Designing a minibinder against PurQ

How should a small helical protein cover a surface where aromatic and aliphatic side chains lie among charged ones? This site on PurQ, a phosphoribosylformylglycinamidine synthase subunit from Methanocaldococcus jannaschii, poses that problem. Its arginines, for example, offer both a charge to pair with and a hydrocarbon stalk to lie against.

Target sequence: MKIAVTKFLGTNCDLDVCHAVKLAGGEPELVFFTQENLDSYKGAVIPGGFSYGDYLRAGAISARTPIIKGLKKMVEEGKPVLGICNGAQIGLEAGFSKGTLTNNLNAKFICKWVYIRVENNKTPFTQYYKKGEVLKIPIAHAEGRFYADDETLDYMYKNNMIVFKYCDETGEVTEEANPNGSIDNIAGVCNENQNCVLLMPHPERASEKILGSDDGLKMFKGMIDYAKRI

Starting 75-residue binder: MSEEAKKLTKKVVKEMEEEGKNLGVSEKEYVEMVIEKTLEKLLDELSDEEMFEVLEVLIEMHKKGKVDAIFEELN

In silico complex, binder last:
Amino acid sequence: MKIAVTKFLGTNCDLDVCHAVKLAGGEPELVFFTQENLDSYKGAVIPGGFSYGDYLRAGAISARTPIIKGLKKMVEEGKPVLGICNGAQIGLEAGFSKGTLTNNLNAKFICKWVYIRVENNKTPFTQYYKKGEVLKIPIAHAEGRFYADDETLDYMYKNNMIVFKYCDETGEVTEEANPNGSIDNIAGVCNENQNCVLLMPHPERASEKILGSDDGLKMFKGMIDYAKRI
Amino acid sequence: MSEEAKKLTKKVVKEMEEEGKNLGVSEKEYVEMVIEKTLEKLLDELSDEEMFEVLEVLIEMHKKGKVDAIFEELN
Repeated sequence: MKIAVTKFLGTNCDLDVCHAVKLAGGEPELVFFTQENLDSYKGAVIPGGFSYGDYLRAGAISARTPIIKGLKKMVEEGKPVLGICNGAQIGLEAGFSKGTLTNNLNAKFICKWVYIRVENNKTPFTQYYKKGEVLKIPIAHAEGRFYADDETLDYMYKNNMIVFKYCDETGEVTEEANPNGSIDNIAGVCNENQNCVLLMPHPERASEKILGSDDGLKMFKGMIDYAKRI
Repeated sequence: MSEEAKKLTKKVVKEMEEEGKNLGVSEKEYVEMVIEKTLEKLLDELSDEEMFEVLEVLIEMHKKGKVDAIFEELN
């Protein structure tokens, strides 16, 4: 079961993602962004990273690299695709879902544990969670504020495209629990067909209890089991 | 591509050729390292348009499998 783990400009969480995919029973393979053809892979993960300079600009440049053609084909074919943090930005820039990421409300880099609530458990990455389940997952970003206008949000809600929301440890969606000013506390989204999930928290850093939480491991297990069925 | 962007790109690649010849990695790994490092060093120096032009040149260098190919591509 080969899973493409993409390497873009500034990607540095790629080895953590490879580890999480392997724990879930997948076969991770690092794929450089100049490679266009991804037909041999059953799914992909777009890792995050600490980019030098401007995260938004690095994401925009990465979204125009040859590998994006292969990723678009995977998404269109219904294969599971996960974008994490900077990888979520790349996915939004490539048009895999709706909305944009911008500077955190206070223009601060934020590195901490957060809680996210599962709003939609019908994606490959969420099928093993209960709707309303609270996950402890870390964030590390300066440009993680999700935004979409009212029309776009209405569309996204109608099509079950909101996957995660920031919440407190009891599952309550509160302003205090929102680390970055994302509209409606949105922490993760998907496409209309539900096979591509883009989220700001780092599930690959919550793949084992020794890391502080293993709540992220089921996202990769769900991915692998879904990929086996298609 | 502007002559200033070409000159800076060539300078960055030449510096990395000097550093990279002793790393003991495959030619393919070396080319990919040069591409990534070049884009990282140029990110704050070039406009978006110049970065996309450099990216296209680096993709052609990758297809040829040799770092020195960039000097032909920048003609």

All structures and binding effects described here are computed, not measured. Each trial modifies the parent sequence, meaning the best design so far, and is compared with it.

1. What is the expected affinity change for I35Y, E36Q, L39V and I59Y together? A large decrease. In the parent sequence, Ile35, Leu39 and Ile59 cover the target's Leu9, Phe32, Phe33, Thr34 and Pro66, while Glu36 forms a salt bridge with target Lys7. The variant has no reliable bound structure, so contacts cannot identify the cause. The substitutions are dropped.

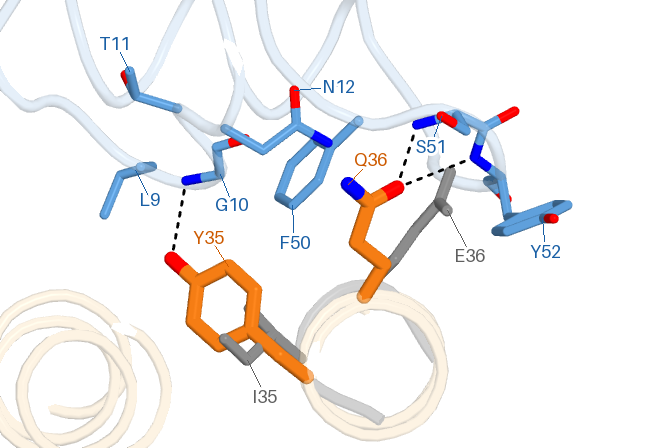
E36Q and I35Y near target Leu9, Gly10 and Tyr52, with the old binder overlaid on the new pose (old side chains gray, new orange, target residues blue). Dashes in these pictures mark polar contacts in a single prediction; some don't hold up in repeat predictions, and the text doesn't count them.

2. How do E40M and H62Y rate as modifications? Neutral, the prediction suggests. Binder position 40 moves from target Tyr52 to Leu9 and Gly10, and Tyr62 preserves the histidine's packing and hydrogen bond with target Thr34. The exchange appears roughly even, and the parent sequence stays.

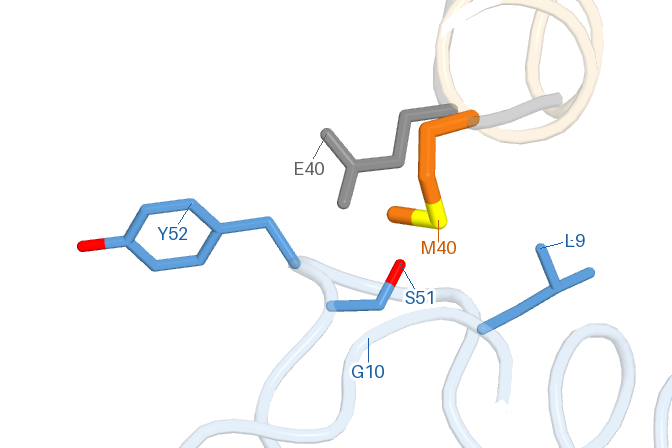
E40M beside target Leu9, Gly10 and Tyr52.

3. Do E32L, I35L, D44T and F52L strengthen the binder's hold? No, predicted binding gets far weaker. In the parent sequence, Glu32 and Ile35 rest on target Phe32, Asp44 grazes target Gly53, and Phe52 lies against target Ile61 and Arg64. The variant cannot be placed with confidence, leaving the cause unresolved, and it is discarded.

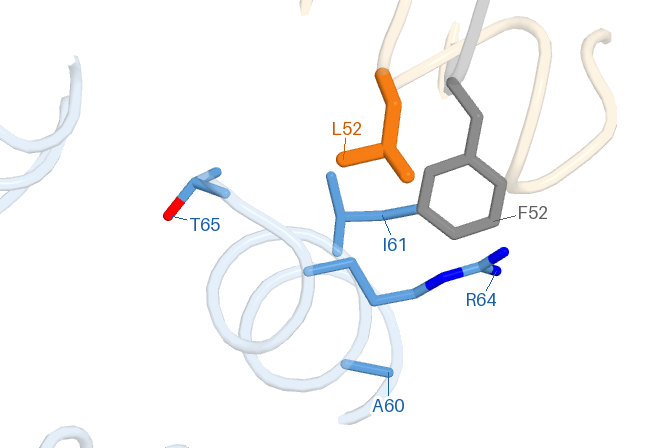
F52L beside target Ile61, Arg64 and Thr65.

4. What affinity change is expected from L43W and F52A? None to speak of. Binder Trp43 keeps leucine's contacts with target Tyr52 and Arg57 and adds Phe50, Ala58 and Ile61. Binder Ala52, however, gives up target Ile61 and only brushes Arg64. A gain may be offsetting a loss. Neither substitution is kept.

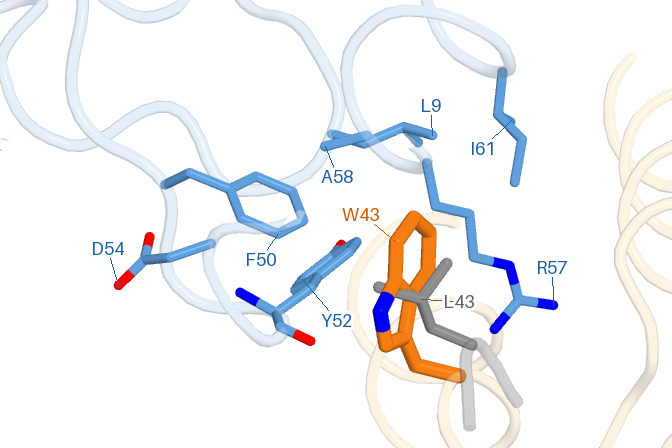
L43W among target Phe50, Tyr52, Arg57 and Ile61.

5. How does the combination E40M, D48M and F52I rate? Beneficial, by prediction. Binder position 40 leaves target Tyr52 for Leu9, Phe50 and Tyr55. Met48 trades aspartate's salt bridge with target Arg57 for packing against Arg57 and Ile61, while Ile52 retains only target Arg64. Binder Glu36 also gains a hydrogen bond to the backbone of target Gly10. Flexible nonpolar chains plausibly suit these surfaces, although no single substitution can be credited. All three enter the parent sequence.

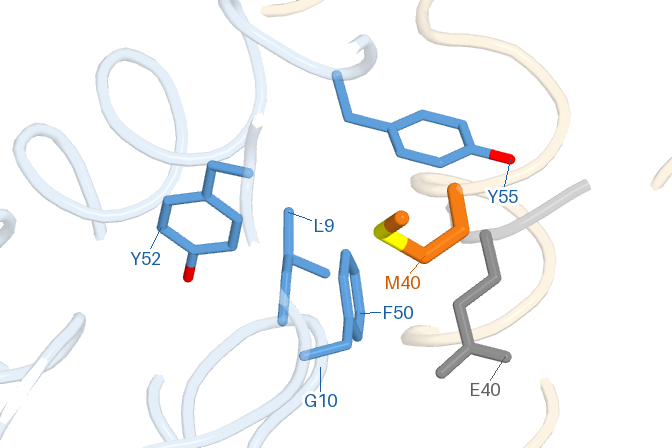
E40M among target Leu9, Phe50 and Tyr55.

6. Do E29K, L43I, D44N and I59V tighten binding? No, computed binding stays roughly where it was. Binder Ile43 keeps target Arg57 and Ala58 but loses Tyr55, while Asn44 gains a hydrogen bond to target Asp54. Val59 covers target Thr34 and Pro66 just as isoleucine does, and position 29 makes no lasting contact. The set is not adopted.

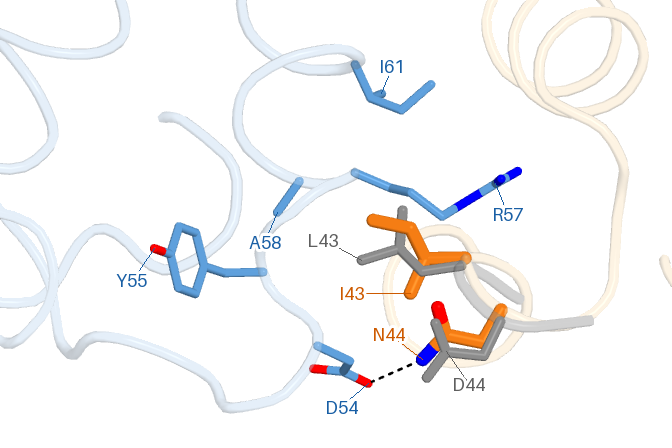
L43I and D44N near target Asp54, Tyr55 and Arg57.

7. What happens to expected affinity with L43E, M48D, I52F and H62Y? It falls sharply. Binder Asp48 restores the salt bridge to target Arg57 but leaves Ile61, which binder Phe52 now touches. Glu43 loses target Ala58, and Tyr62 lacks the hydrogen bond to target Thr34. A carboxylate at the closely packed position 43 may be costly to strip of water, though its effect is not isolated. The parent sequence stands.

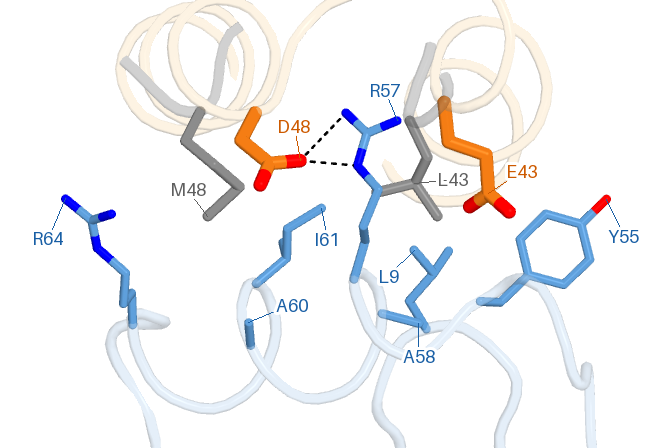
L43E and M48D near target Tyr55, Arg57 and Ile61.

8. How do L43I, D44N, I59V and E73I rate? They are predicted to help, and all are carried forward. Binder Ile43 again loses target Tyr55, Asn44 only skims target Arg57, and Val59 keeps the same partners. This variant differs from trial 6 only in carrying E73I instead of E29K. Neither position steadily touches the target, so contacts do not explain the gain.

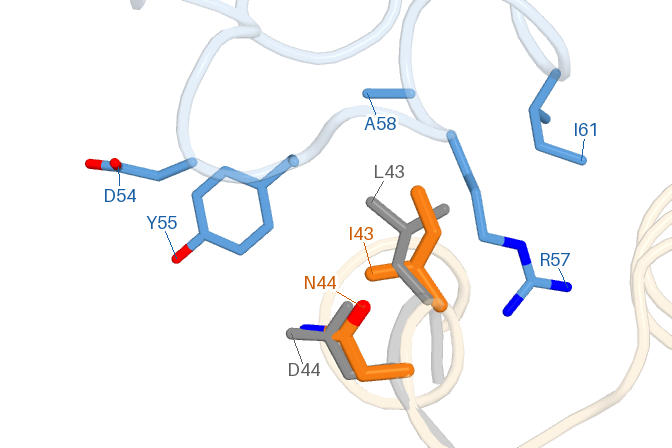
L43I and D44N beside target Tyr55, Arg57 and Ala58.

9. Do E36L and M40F improve the grip? No, modelled binding weakens. Binder Leu36 lies against target Lys7, Phe32 and Phe33, giving up glutamate's contact with Leu9 and hydrogen bond to Gly10. Phe40 keeps target Leu9 but swaps Tyr55 for Tyr52. Binder Ile35 and Met51 also lose contacts, suggesting a poorer overall fit. Both substitutions are dropped.

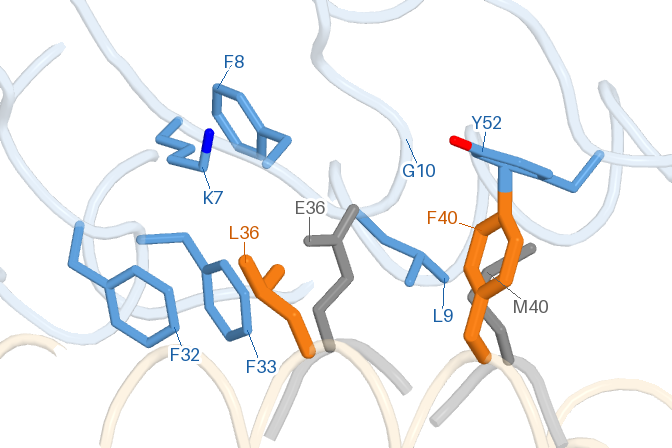
E36L and M40F near target Lys7, Leu9, Phe32 and Tyr52.

10. What is the expected affinity change for E32V, M40F and I52S? A large decrease. The replaced residues lie against target Phe32, Leu9, Tyr55 and Arg64, so several parts of the interface change at once. With no dependable placement for the variant, the loss cannot be traced further. The parent sequence is unchanged.

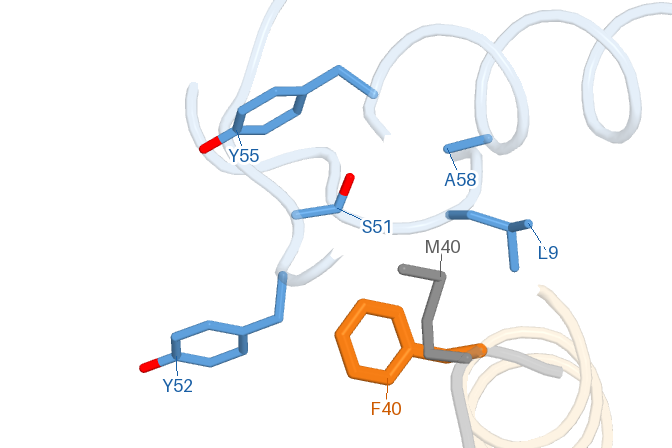
M40F near target Leu9, Tyr52 and Tyr55.

11. How does the pair I43Y and I52Y rate? Harmful, according to the prediction. Binder Tyr43 adds hydrogen bonds to the backbone of target Asp54 and Ala58, and binder Tyr52 stays on target Arg64. Yet Met40, Met51 and Val59 lose target Leu9, Ile61 and Thr34, respectively. The new local contacts may come at the expense of packing elsewhere, and the pair is discarded.

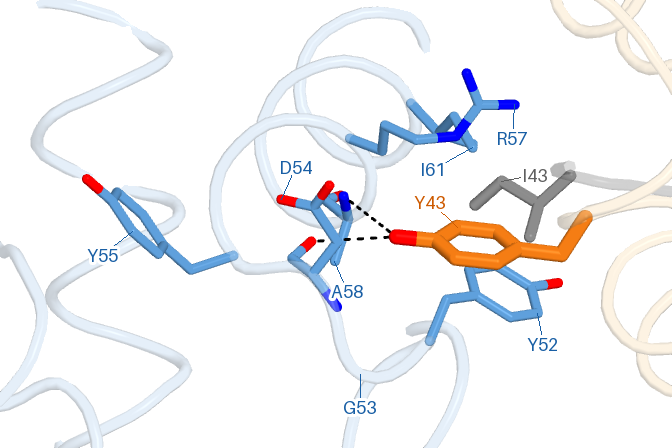
I43Y among target Tyr52, Asp54, Arg57 and Ala58.

12. Do E17K and I70V strengthen the hold on the target? Yes, predicted binding improves, and both join the parent sequence. They sit in the binder's first and fourth helices, without persistent target contacts before or after. An effect on the binder's fold or overall charge is possible, but the interface offers no explanation.

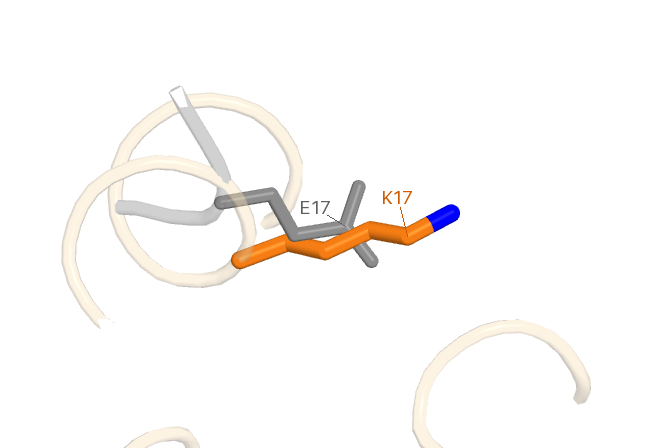
E17K, with no target residue close enough to be drawn.

13. How is affinity expected to respond to E32I and I43Q? It drops steeply, and neither is kept. In the parent sequence, Glu32 rests on target Phe32, and Ile43 nestles among target Tyr55, Arg57, Ala58 and Ile61. A polar amide may suit that niche poorly, but the variant's bound arrangement is uncertain and E32I could equally be responsible.

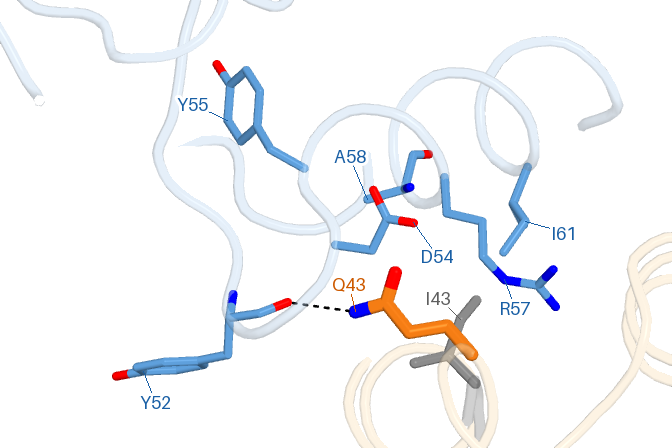
I43Q near target Tyr55, Arg57, Ala58 and Ile61.

14. How do M16V, M33F, I43L and E60K rate? Neutral, as modelled. Binder Leu43 keeps target Arg57 and Ala58 and makes a backbone hydrogen bond with Arg57, but loses Tyr55 and Ile61. The other positions have no regular target partners. Leucine and isoleucine seem similarly acceptable here, and the parent sequence stays.

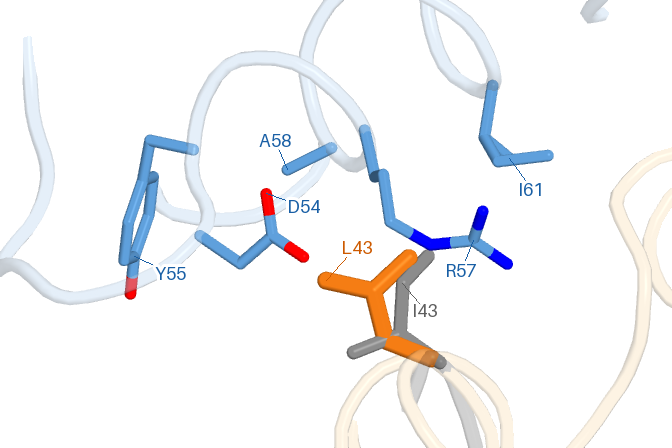
I43L beside target Tyr55, Arg57 and Ala58.

The best design overall comes from trial 12 and is predicted to bind far better than the start. It carries E17K, E40M, L43I, D44N, D48M, F52I, I59V, I70V and E73I.

Final sequence: MSEEAKKLTKKVVKEMKEEGKNLGVSEKEYVEMVIEKTLMKLINELSMEEMIEVLEVLVEMHKKGKVDAVFEILN

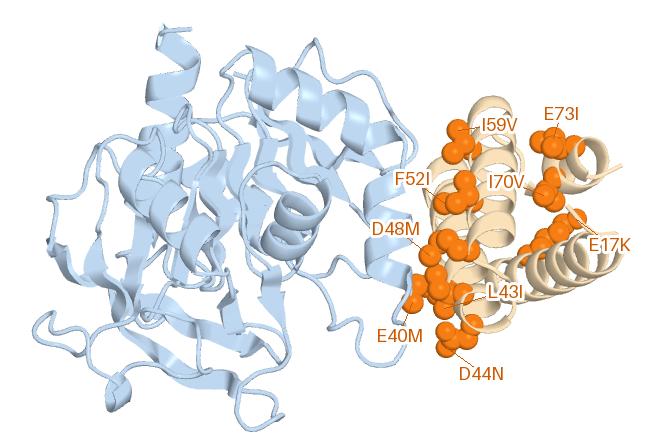
The final complex, with the target pale blue, the binder pale orange and side chains that differ from the start as orange spheres.

The predictions favor a largely nonpolar face on the binder's second and third helices. Aliphatic Ile35 and Leu39 cover the target's Phe32, Phe33 and Leu9, while flexible Met40 reaches Leu9, Phe50 and Tyr55. Isoleucine or leucine at binder position 43, together with Met48, Met51 and Ile52, covers target Arg57, Ile61 and Arg64. Leu55 and Val59 extend this face to target Thr65, Pro66 and Thr34. Binder Glu36, His62 and the Leu46 backbone supply hydrogen bonds to target Gly10, Thr34 and Arg57, respectively, and a salt bridge to that arginine appears dispensable.

The predictions disfavor variants that replace binder Glu32, Ile35 or Glu36, put phenylalanine at 40, or put glutamate, glutamine or tyrosine at 43. Each of these changes comes with others, so the cautions apply most firmly to the combinations tried.